Designing a minibinder for a Sphingomonadales integron gene cassette protein

How does a small helical protein hold on to a surface where oily side chains, exposed backbone and acidic groups lie close together? The site on this target, an integron gene cassette protein from Sphingomonadales, is built largely from loops and short stretches of strand. A binder has to cover its nonpolar patches without depriving the neighboring polar groups of water or a bonding partner.

The target sequence is: MLKKMIPIVTVSLIAAPVLAQPRYSGGNEPVTLSASETDPCSYGVIVELAPETTISVYPGASEELEAIGELAEATPVWVCETSNDEQMVGIIYATYHGEDCEVSSPVAEDTDYFGPCDSGWVMAQDVELLAG

The starting binder, 94 residues long, is: GLDDFSPAERRAILSAEGVDEPDGEPLLVRAMLDALSDEERDEVEADAERIGDFGASRLVALRFAAQRVLARTPAGKALLQAISALRRRWRRRR

Here is the predicted structure of the unmutated complex.
Amino acid sequence: MLKKMIPIVTVSLIAAPVLAQPRYSGGNEPVTLSASETDPCSYGVIVELAPETTISVYPGASEELEAIGELAEATPVWVCETSNDEQMVGIIYATYHGEDCEVSSPVAEDTDYFGPCDSGWVMAQDVELLAG
Amino acid sequence: GLDDFSPAERRAILSAEGVDEPDGEPLLVRAMLDALSDEERDEVEADAERIGDFGASRLVALRFAAQRVLARTPAGKALLQAISALRRRWRRRR
């Protein structure tokens, strides 16, 4: 069980030591929504070669990272960010059927996504965009 | 940078061991967990075990599990935003 060990600093605001990121820092942070005139994300679905398999979800834009989850074929996703090498995409996806992920409107400034839906990174080849 | 922390906090950050990430991540995760109720921490522990089964380190698993629970409330989102801003600031420095 964690204890309340920080005397005063935790009271004033959030204690916030710095984090080191692997080479691909995007996944050690929530997927970022980019400011624009249009919706920040594109709708798609998870696709796989083999039935009843899943694809891995990563905490960052690198397949060298250890996975944090998995998604089944046909899972709806919102694609909101692309890695610099275009091998991976940052996605947002519902945690239960019918959840509104709040990504269907433009954002005024670049904003980290913290919910309500889940987010993470997947191989770009595992997503098929549906709306154009 | 580290100048934003008290001497005691800097010593704790610099002496952290058993993680591949820099010195500050265990403190951030502890702060995130401290912001949760006992019930929420139990949920985080269970979810972190599930995430770890995919191969993530325990520290990463706890962070991601805690983020999911914190994101459920405006107060938790505000904490996550502050943490993310600090991560961006420190990452740009180093």

All structures here are computed, so every effect on binding is a prediction and not a measurement. Each round makes one or more changes to the binder and compares the result with the working design, the best one so far.

1. What happens when Asp23 goes to Val, Ser57 to His and Leu80 to Trp? Leu80 rests against the target's Phe114, while the other two have no stable contact. The result is a predicted loss, and the starting binder remains the working design. The variant has no reliable docked position. Trp may be too bulky beside Phe114, though any of the three changes could contribute.

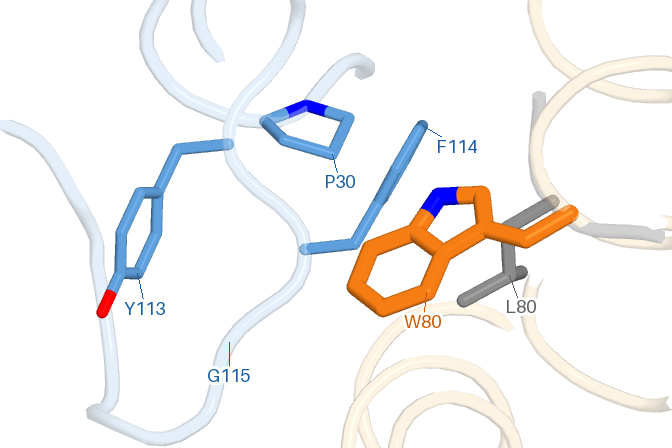
Leu80 to Trp near target Pro30, Tyr113, Phe114 and Gly115, with the old side chain gray, the new one orange and target residues blue. Only one of the repeated predictions is pictured each time, with dashes for its possible hydrogen bonds; some don't hold up in repeat predictions, and the text doesn't count them.

2. How does the binder fare with Phe54 to Trp, Arg63 to Met and Ala71 to Val? Phe54 lies along target Ala67 through Glu70, Arg63 touches Asn28 and hydrogen bonds to its backbone, and Ala71 grazes Phe114 and Gly115. The set is expected to reduce affinity and is dropped. No dependable complex emerges. Met cannot make the side-chain hydrogen bond that Arg did, and the other changes add bulk, so there are several plausible causes.

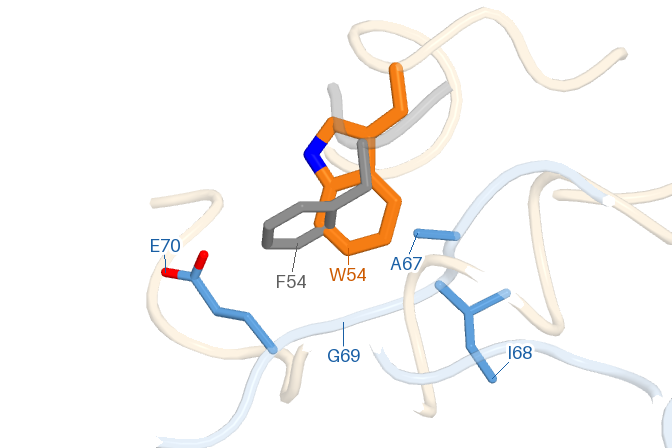
Phe54 to Trp beside target Ala67, Ile68, Gly69 and Glu70.

3. What does Val60 to Trp do on its own? Val60 sits against the target's Pro59. The predicted effect is negative, so Val stays. The model cannot place this binder with confidence, which suggests that a large double ring does not fit where the small branched side chain did.

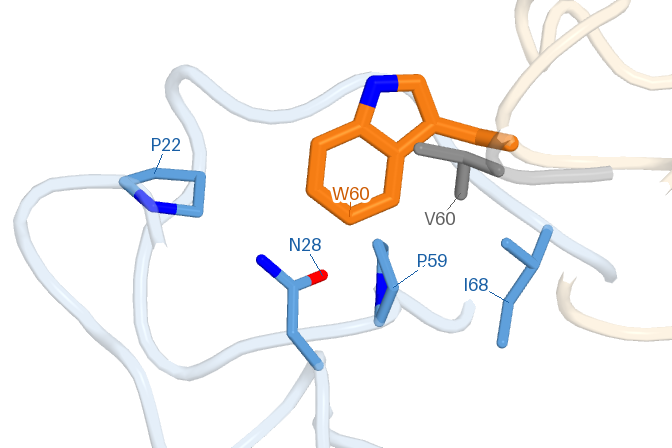
Val60 to Trp among target Pro22, Asn28, Pro59 and Ile68.

4. What comes of Leu28 to Lys, Ala56 to Tyr and Leu86 to Met? Neither leucine makes lasting contact with the target, and Ala56, in a loop, only brushes target Glu66, Ala67 and Ile68. A loss is predicted and the changes are set aside. With the docking uncertain, the contacts give no explanation. Tyr might crowd the target, or replacing a leucine might disturb the binder's own fold.

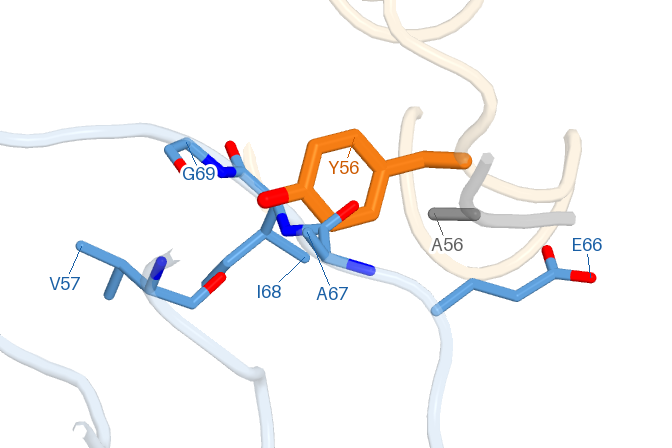
Ala56 to Tyr near target Val57, Glu66, Ala67, Ile68 and Gly69.

5. What if Gly24 goes to Phe and Phe54 to Thr? Gly24 has no regular partner on the target, whereas Phe54 covers the stretch from Ala67 to Glu70. This pair is expected to reduce affinity and is not kept. No convincing bound arrangement is found. Thr offers much less nonpolar surface and is less suited to a helix, but the change at 24 may also matter.

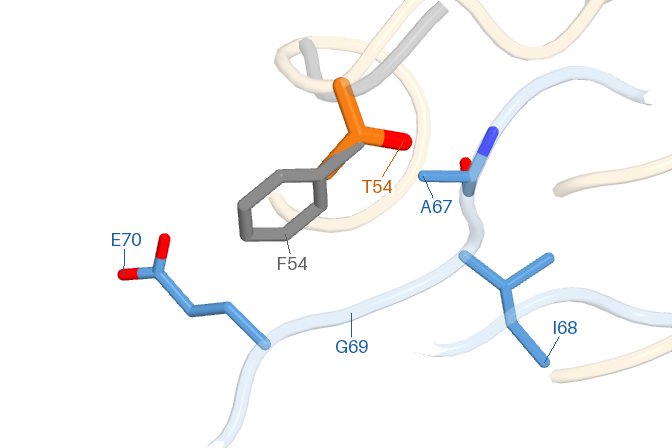
Phe54 to Thr alongside target Ala67 through Glu70.

6. And Phe54 to Tyr alone, at that same contact with target Ala67 through Glu70? This brings a predicted gain and becomes the working design. Tyr covers the same residues, but the binder shifts. Its Ala56 forms a backbone-to-backbone hydrogen bond with target Ala67, and its Arg63 trades packing on Asn28 for a salt bridge with Glu29. The hydroxyl has no evident bonding partner, so the benefit may come from the new seating.

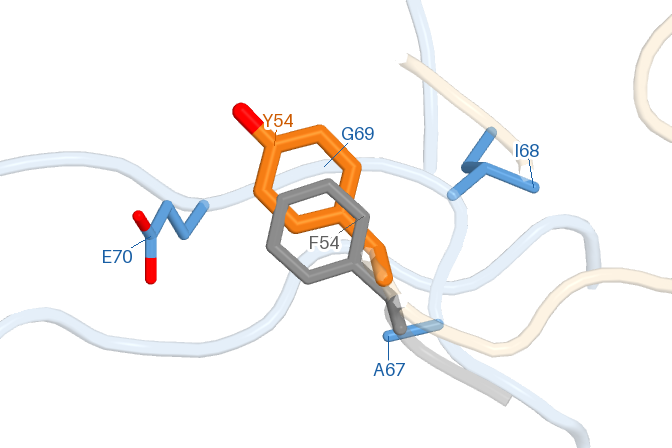
Phe54 to Tyr with target Ala67, Ile68, Gly69 and Glu70.

7. What follows from Arg63 to Ser with Gln81 to Arg? Arg63 now pairs with the target's Glu29, and Gln81 leans on Phe114. The predicted loss is large, and the Tyr54 design stands. The variant cannot be docked reliably. Ser has neither the charge nor the reach for the salt bridge, a likely cost that cannot be separated from the change beside Phe114.

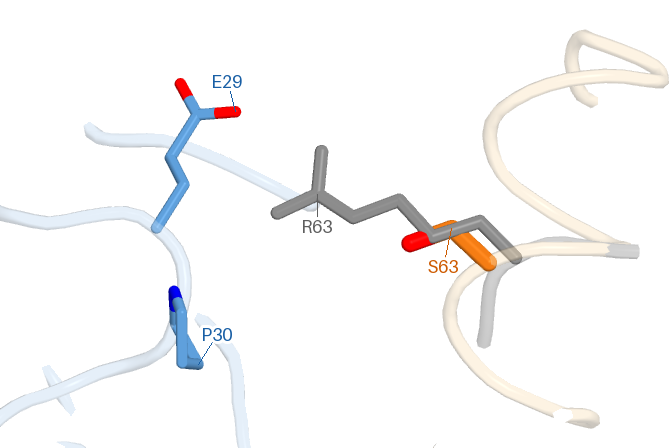
Arg63 to Ser near target Glu29 and Pro30.

8. How do Val60 to Phe, Arg63 to Tyr and Arg91 to Gln work together? Val60 just reaches target Ile68, Arg63 holds the salt bridge with Glu29, and Arg91 skims Asn28 and Glu29. They are expected to reduce affinity sharply and are discarded. The model settles on no trustworthy complex. Two positive charges vanish near an acidic residue, and a ring at 60 may crowd the interface, as suspected in round 3.

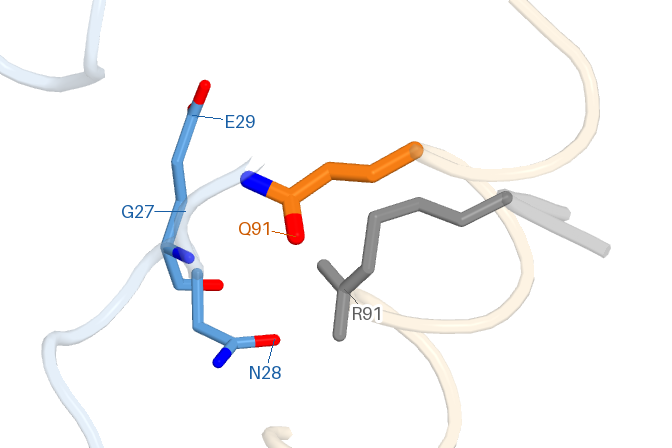
Arg91 to Gln by target Gly27, Asn28 and Glu29.

9. What is the effect of Gln67 to Thr, Leu80 to Val and Arg88 to Ala? The binder's Gln67 and Leu80 both press on target Phe114, and Arg88 forms a salt bridge with Asp112. The predicted effect is strongly negative, so none is adopted. The binder's placement becomes uncertain. Shorter side chains probably leave Phe114 less covered just as the neighboring charge pair is removed.

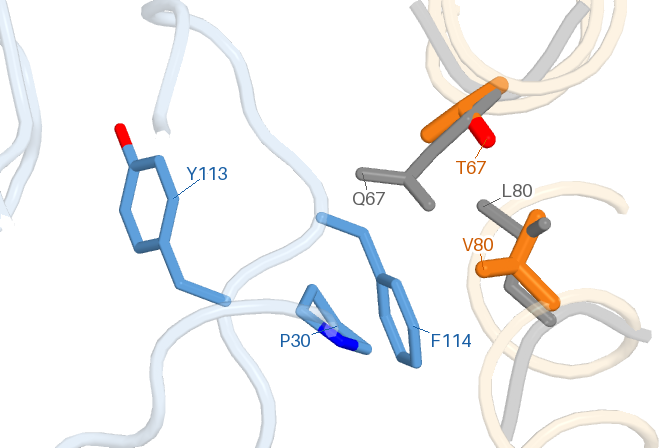
Gln67 to Thr and Leu80 to Val around target Pro30, Tyr113 and Phe114.

10. What about Tyr54 to Trp, with nothing else altered? Tyr54 lies on target Ala67 through Glu70. A large loss is predicted, and Tyr is retained. No well-defined complex results. Since Phe and Tyr both fit here, the broader indole ring seems the wrong size or shape, and it may have contributed to the loss in round 2.

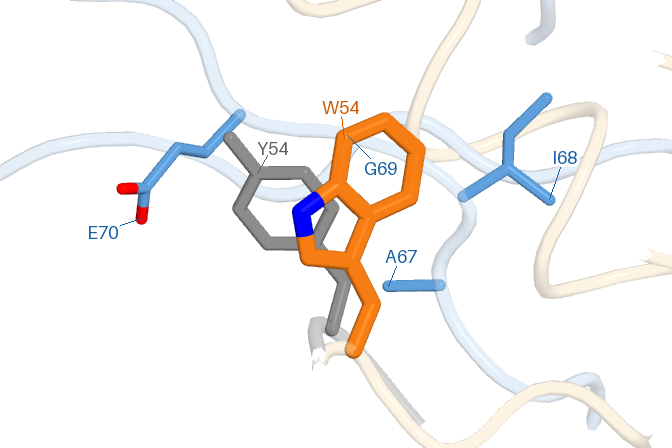
Tyr54 to Trp next to target Ala67 through Glu70.

11. Where do Asp47 to Glu, Ala71 to Gly and Lys77 to Arg lead? Asp47 has no consistent target contact, Ala71 rests on target Phe114, and Lys77 hardly reaches it. Together they give a large predicted gain, and all three enter the working design. Arg77 lies against Phe114 and Gly115, while Gly71 only skims that loop. As the binder shifts, Val60 meets target Glu66, Phe64 meets Glu29, and the binder's Gln67 hydrogen bonds to Glu29, although the Ala56 backbone bond is lost. Gly may make room for the loop while Arg's flat end covers it, but neither is tested alone. Glu47 comes near target Asp118, a like-charge pairing that does not explain a gain.

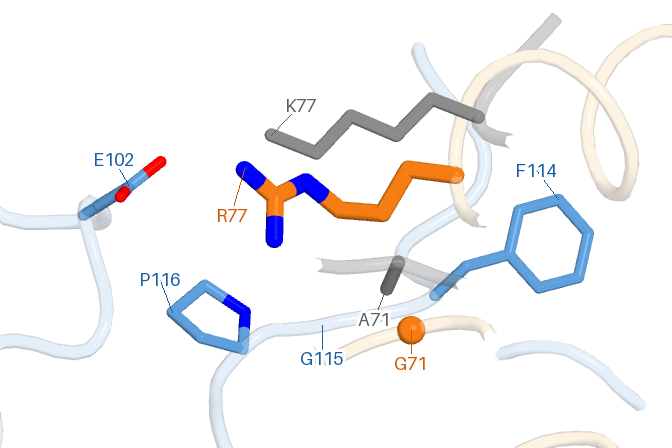
Lys77 to Arg and Ala71 to Gly with target Glu102, Phe114, Gly115 and Pro116.

12. How does the interface respond to Tyr54 to Leu and Phe64 to Asn? Tyr54 now contacts target Ile68, Gly69 and Glu70, and Phe64 touches Glu29, Pro59 and Ile68. The pair is expected to enhance affinity and is carried forward. Leu54 keeps Tyr's partners, while Asn64 keeps only Ile68. The binder moves again, bringing Arg63 and Arg87 against target Asn28. Its Gln67 leaves Phe114 and switches its hydrogen bond from Glu29 to Asn28, and Gln81 loses a bond to the Asp112 backbone. Smaller side chains may allow a better seating, though the credit cannot be divided between them.

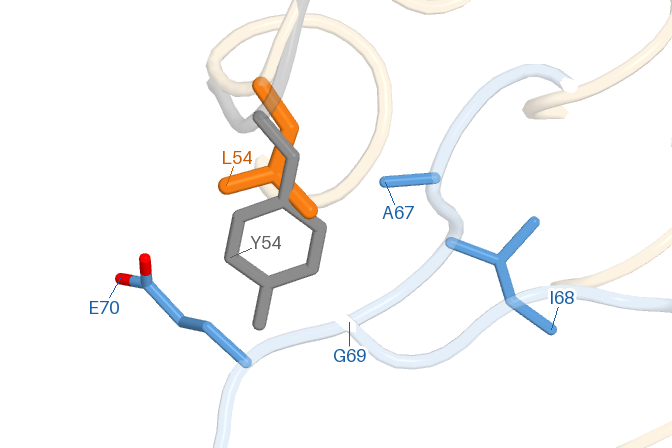
Tyr54 to Leu against target Ala67, Ile68, Gly69 and Glu70.

13. What do Glu21 to Asp, Leu54 to Arg and Gly71 to Ala bring? Glu21 has no steady partner, Leu54 covers target Ile68 through Glu70, and Gly71 lightly touches Phe114 through Pro116. They bring a large predicted loss, leaving the working design as it is. No credible docking is obtained. Arg puts a charge on a contact that has suited uncharged side chains, and the restored methyl at 71 might also interfere.

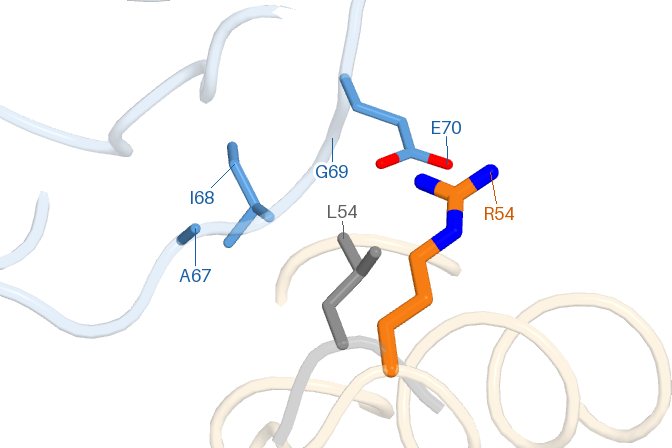
Leu54 to Arg beside target Ala67 through Glu70.

14. What happens with just Leu80 to Phe? Leu80 is still nestled against the target's Phe114. The change is expected to reduce affinity greatly, and Leu stays. The model finds no secure position for the binder. Although aromatic rings often pack well together, this spot apparently suits the branched shape of Leu better than a larger, rigid ring.

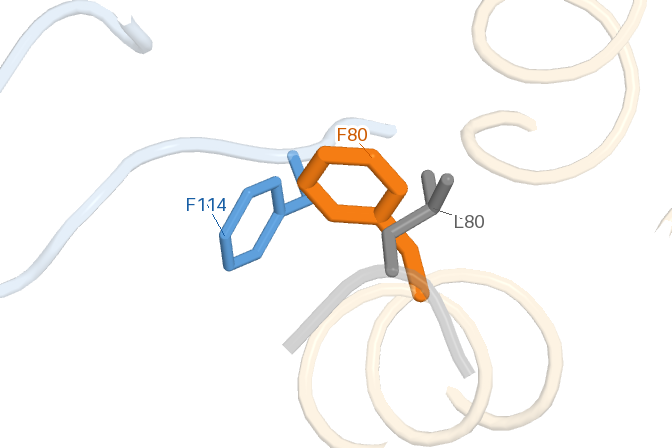
Leu80 to Phe facing target Phe114.

15. And if Leu54 goes to Met while Ser84 goes to Asn? Leu54 sits on target Ile68 through Glu70, and Ser84 touches Phe114. The predicted effect is strongly negative, and both are dropped. The binder docks differently, with Asn84 touching target Pro30 and hydrogen bonding to Asp112, and Met54 making no lasting contact. The new bond apparently does not make up for the lost packing, but which change drives the move is unclear.

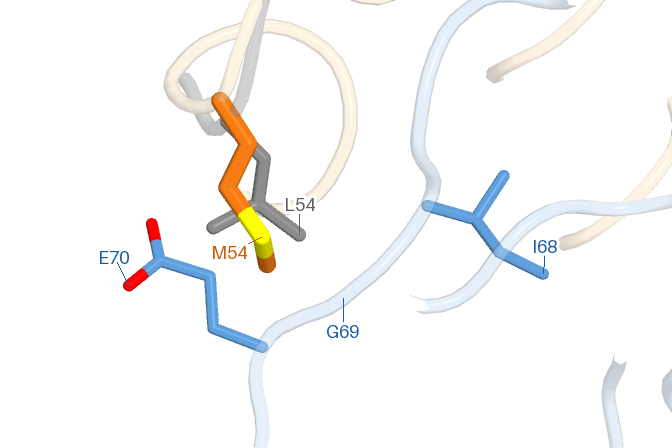
Leu54 to Met with target Ile68, Gly69 and Glu70.

16. How do Ile51 to Leu, Arg68 to Asp and Arg94 to His play out? Ile51 contacts target Ile68. The binder's Arg68 hydrogen bonds to that residue's backbone and forms a salt bridge with Asp118, while Arg94 bonds to Gln21 and lies on Tyr24. A large loss is predicted, so the set is left behind. The complex is no longer modeled with confidence. Charge reversal is the likeliest cause, since Asp68 would repel Asp118 and could not donate the hydrogen bond, but it is not isolated.

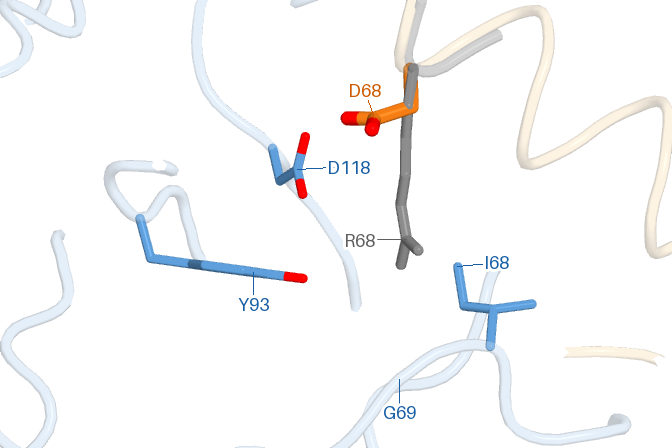
Arg68 to Asp near target Ile68, Gly69, Tyr93 and Asp118.

17. What results from Arg77 to Asn, Ser84 to Thr and Arg94 to Val? Arg77 covers target Phe114 and Gly115, Ser84 touches Phe114, and Arg94 engages Gln21 and Tyr24. Predicted affinity is essentially unchanged, and the working design is kept. After a shift, Asn77 retains Phe114, Thr84 touches both Phe114 and Pro30, and Val94 only grazes Gln21. Either the lost contacts matter little or Thr's extra packing offsets them.

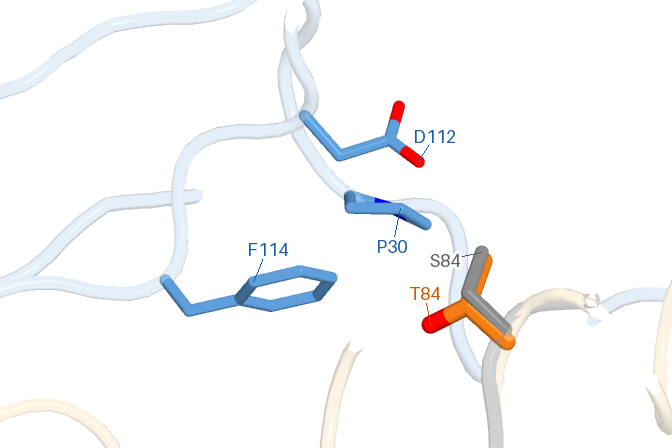
Ser84 to Thr among target Pro30, Asp112 and Phe114.

18. What do Leu80 to Ser, Arg88 to Phe and Arg91 to Val do? Leu80 contacts target Phe114, Arg88 pairs with Asp112, and Arg91 brushes Tyr24, Ser25 and Asn28. The combination is expected to reduce affinity severely and is not adopted. It yields no reliable bound structure, plausibly because a nonpolar contact and a salt bridge are removed from the same target loop at once.

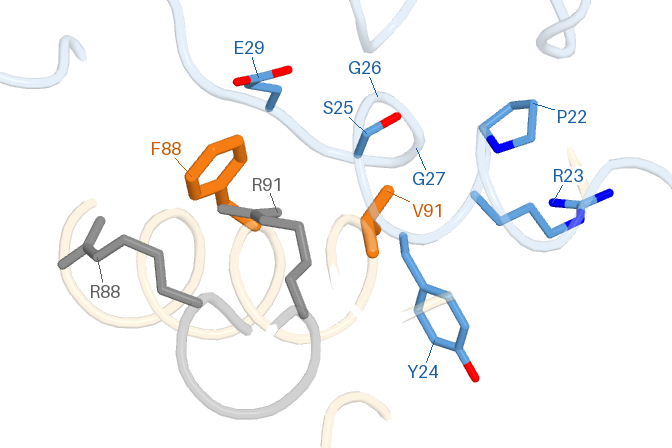
Arg88 to Phe and Arg91 to Val, with target Pro22 through Gly27 and Glu29.

The best design overall comes from round 12. It differs from the start by Asp47 to Glu, Phe54 to Leu, Phe64 to Asn, Ala71 to Gly and Lys77 to Arg. Its interface is modeled with confidence, and it is predicted to bind much more strongly than the starting binder.

Its sequence is: GLDDFSPAERRAILSAEGVDEPDGEPLLVRAMLDALSDEERDEVEAEAERIGDLGASRLVALRNAAQRVLGRTPAGRALLQAISALRRRWRRRR

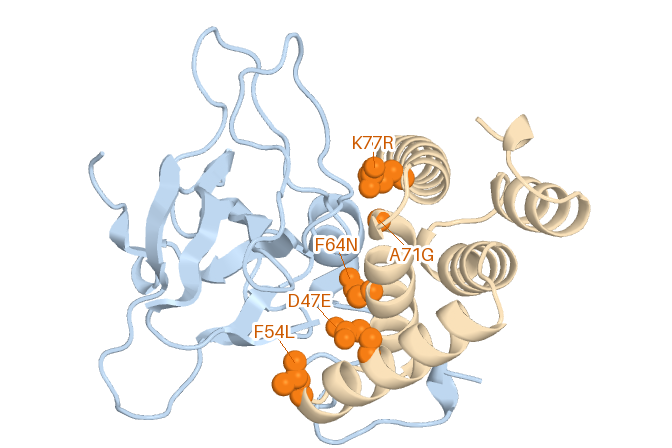
The whole final complex, with the target pale blue, the binder pale orange and side chains that differ from the start as orange spheres.

What, then, does this target want? The predictions favor close, moderately sized packing on two patches. On the target strand from Ile68 to Glu70, they favor Leu at binder position 54 together with Asn64, flanked by Ile51. Tyr also serves at 54 and improves on Phe. Around target Phe114, they favor Leu80, supported by Gln81, a small Ser or Thr at 84, and Gly71 with Arg77, a pair that arrived along with Glu47. Positions 77 and 94 appear to have some latitude.

Around these patches, the favored design uses positive charges and hydrogen-bonding side chains. Binder Arg68 pairs with target Asp118, Arg88 with Asp112, and Arg63 and Gln67 engage the loop at Gly27 and Asn28, while Ser57 bonds to Glu66. Every variant that replaced Arg63, Arg68 or Arg88 is a predicted loss, though always in company with other changes.

The clearest things to avoid are Trp at 54 or 60 and Phe at 80, each unfavorable in the predictions on its own. With less certainty, the predictions also argue against Thr, Arg or Met at 54, a shorter side chain at 80, and an acidic residue at 68 facing the target's Asp118.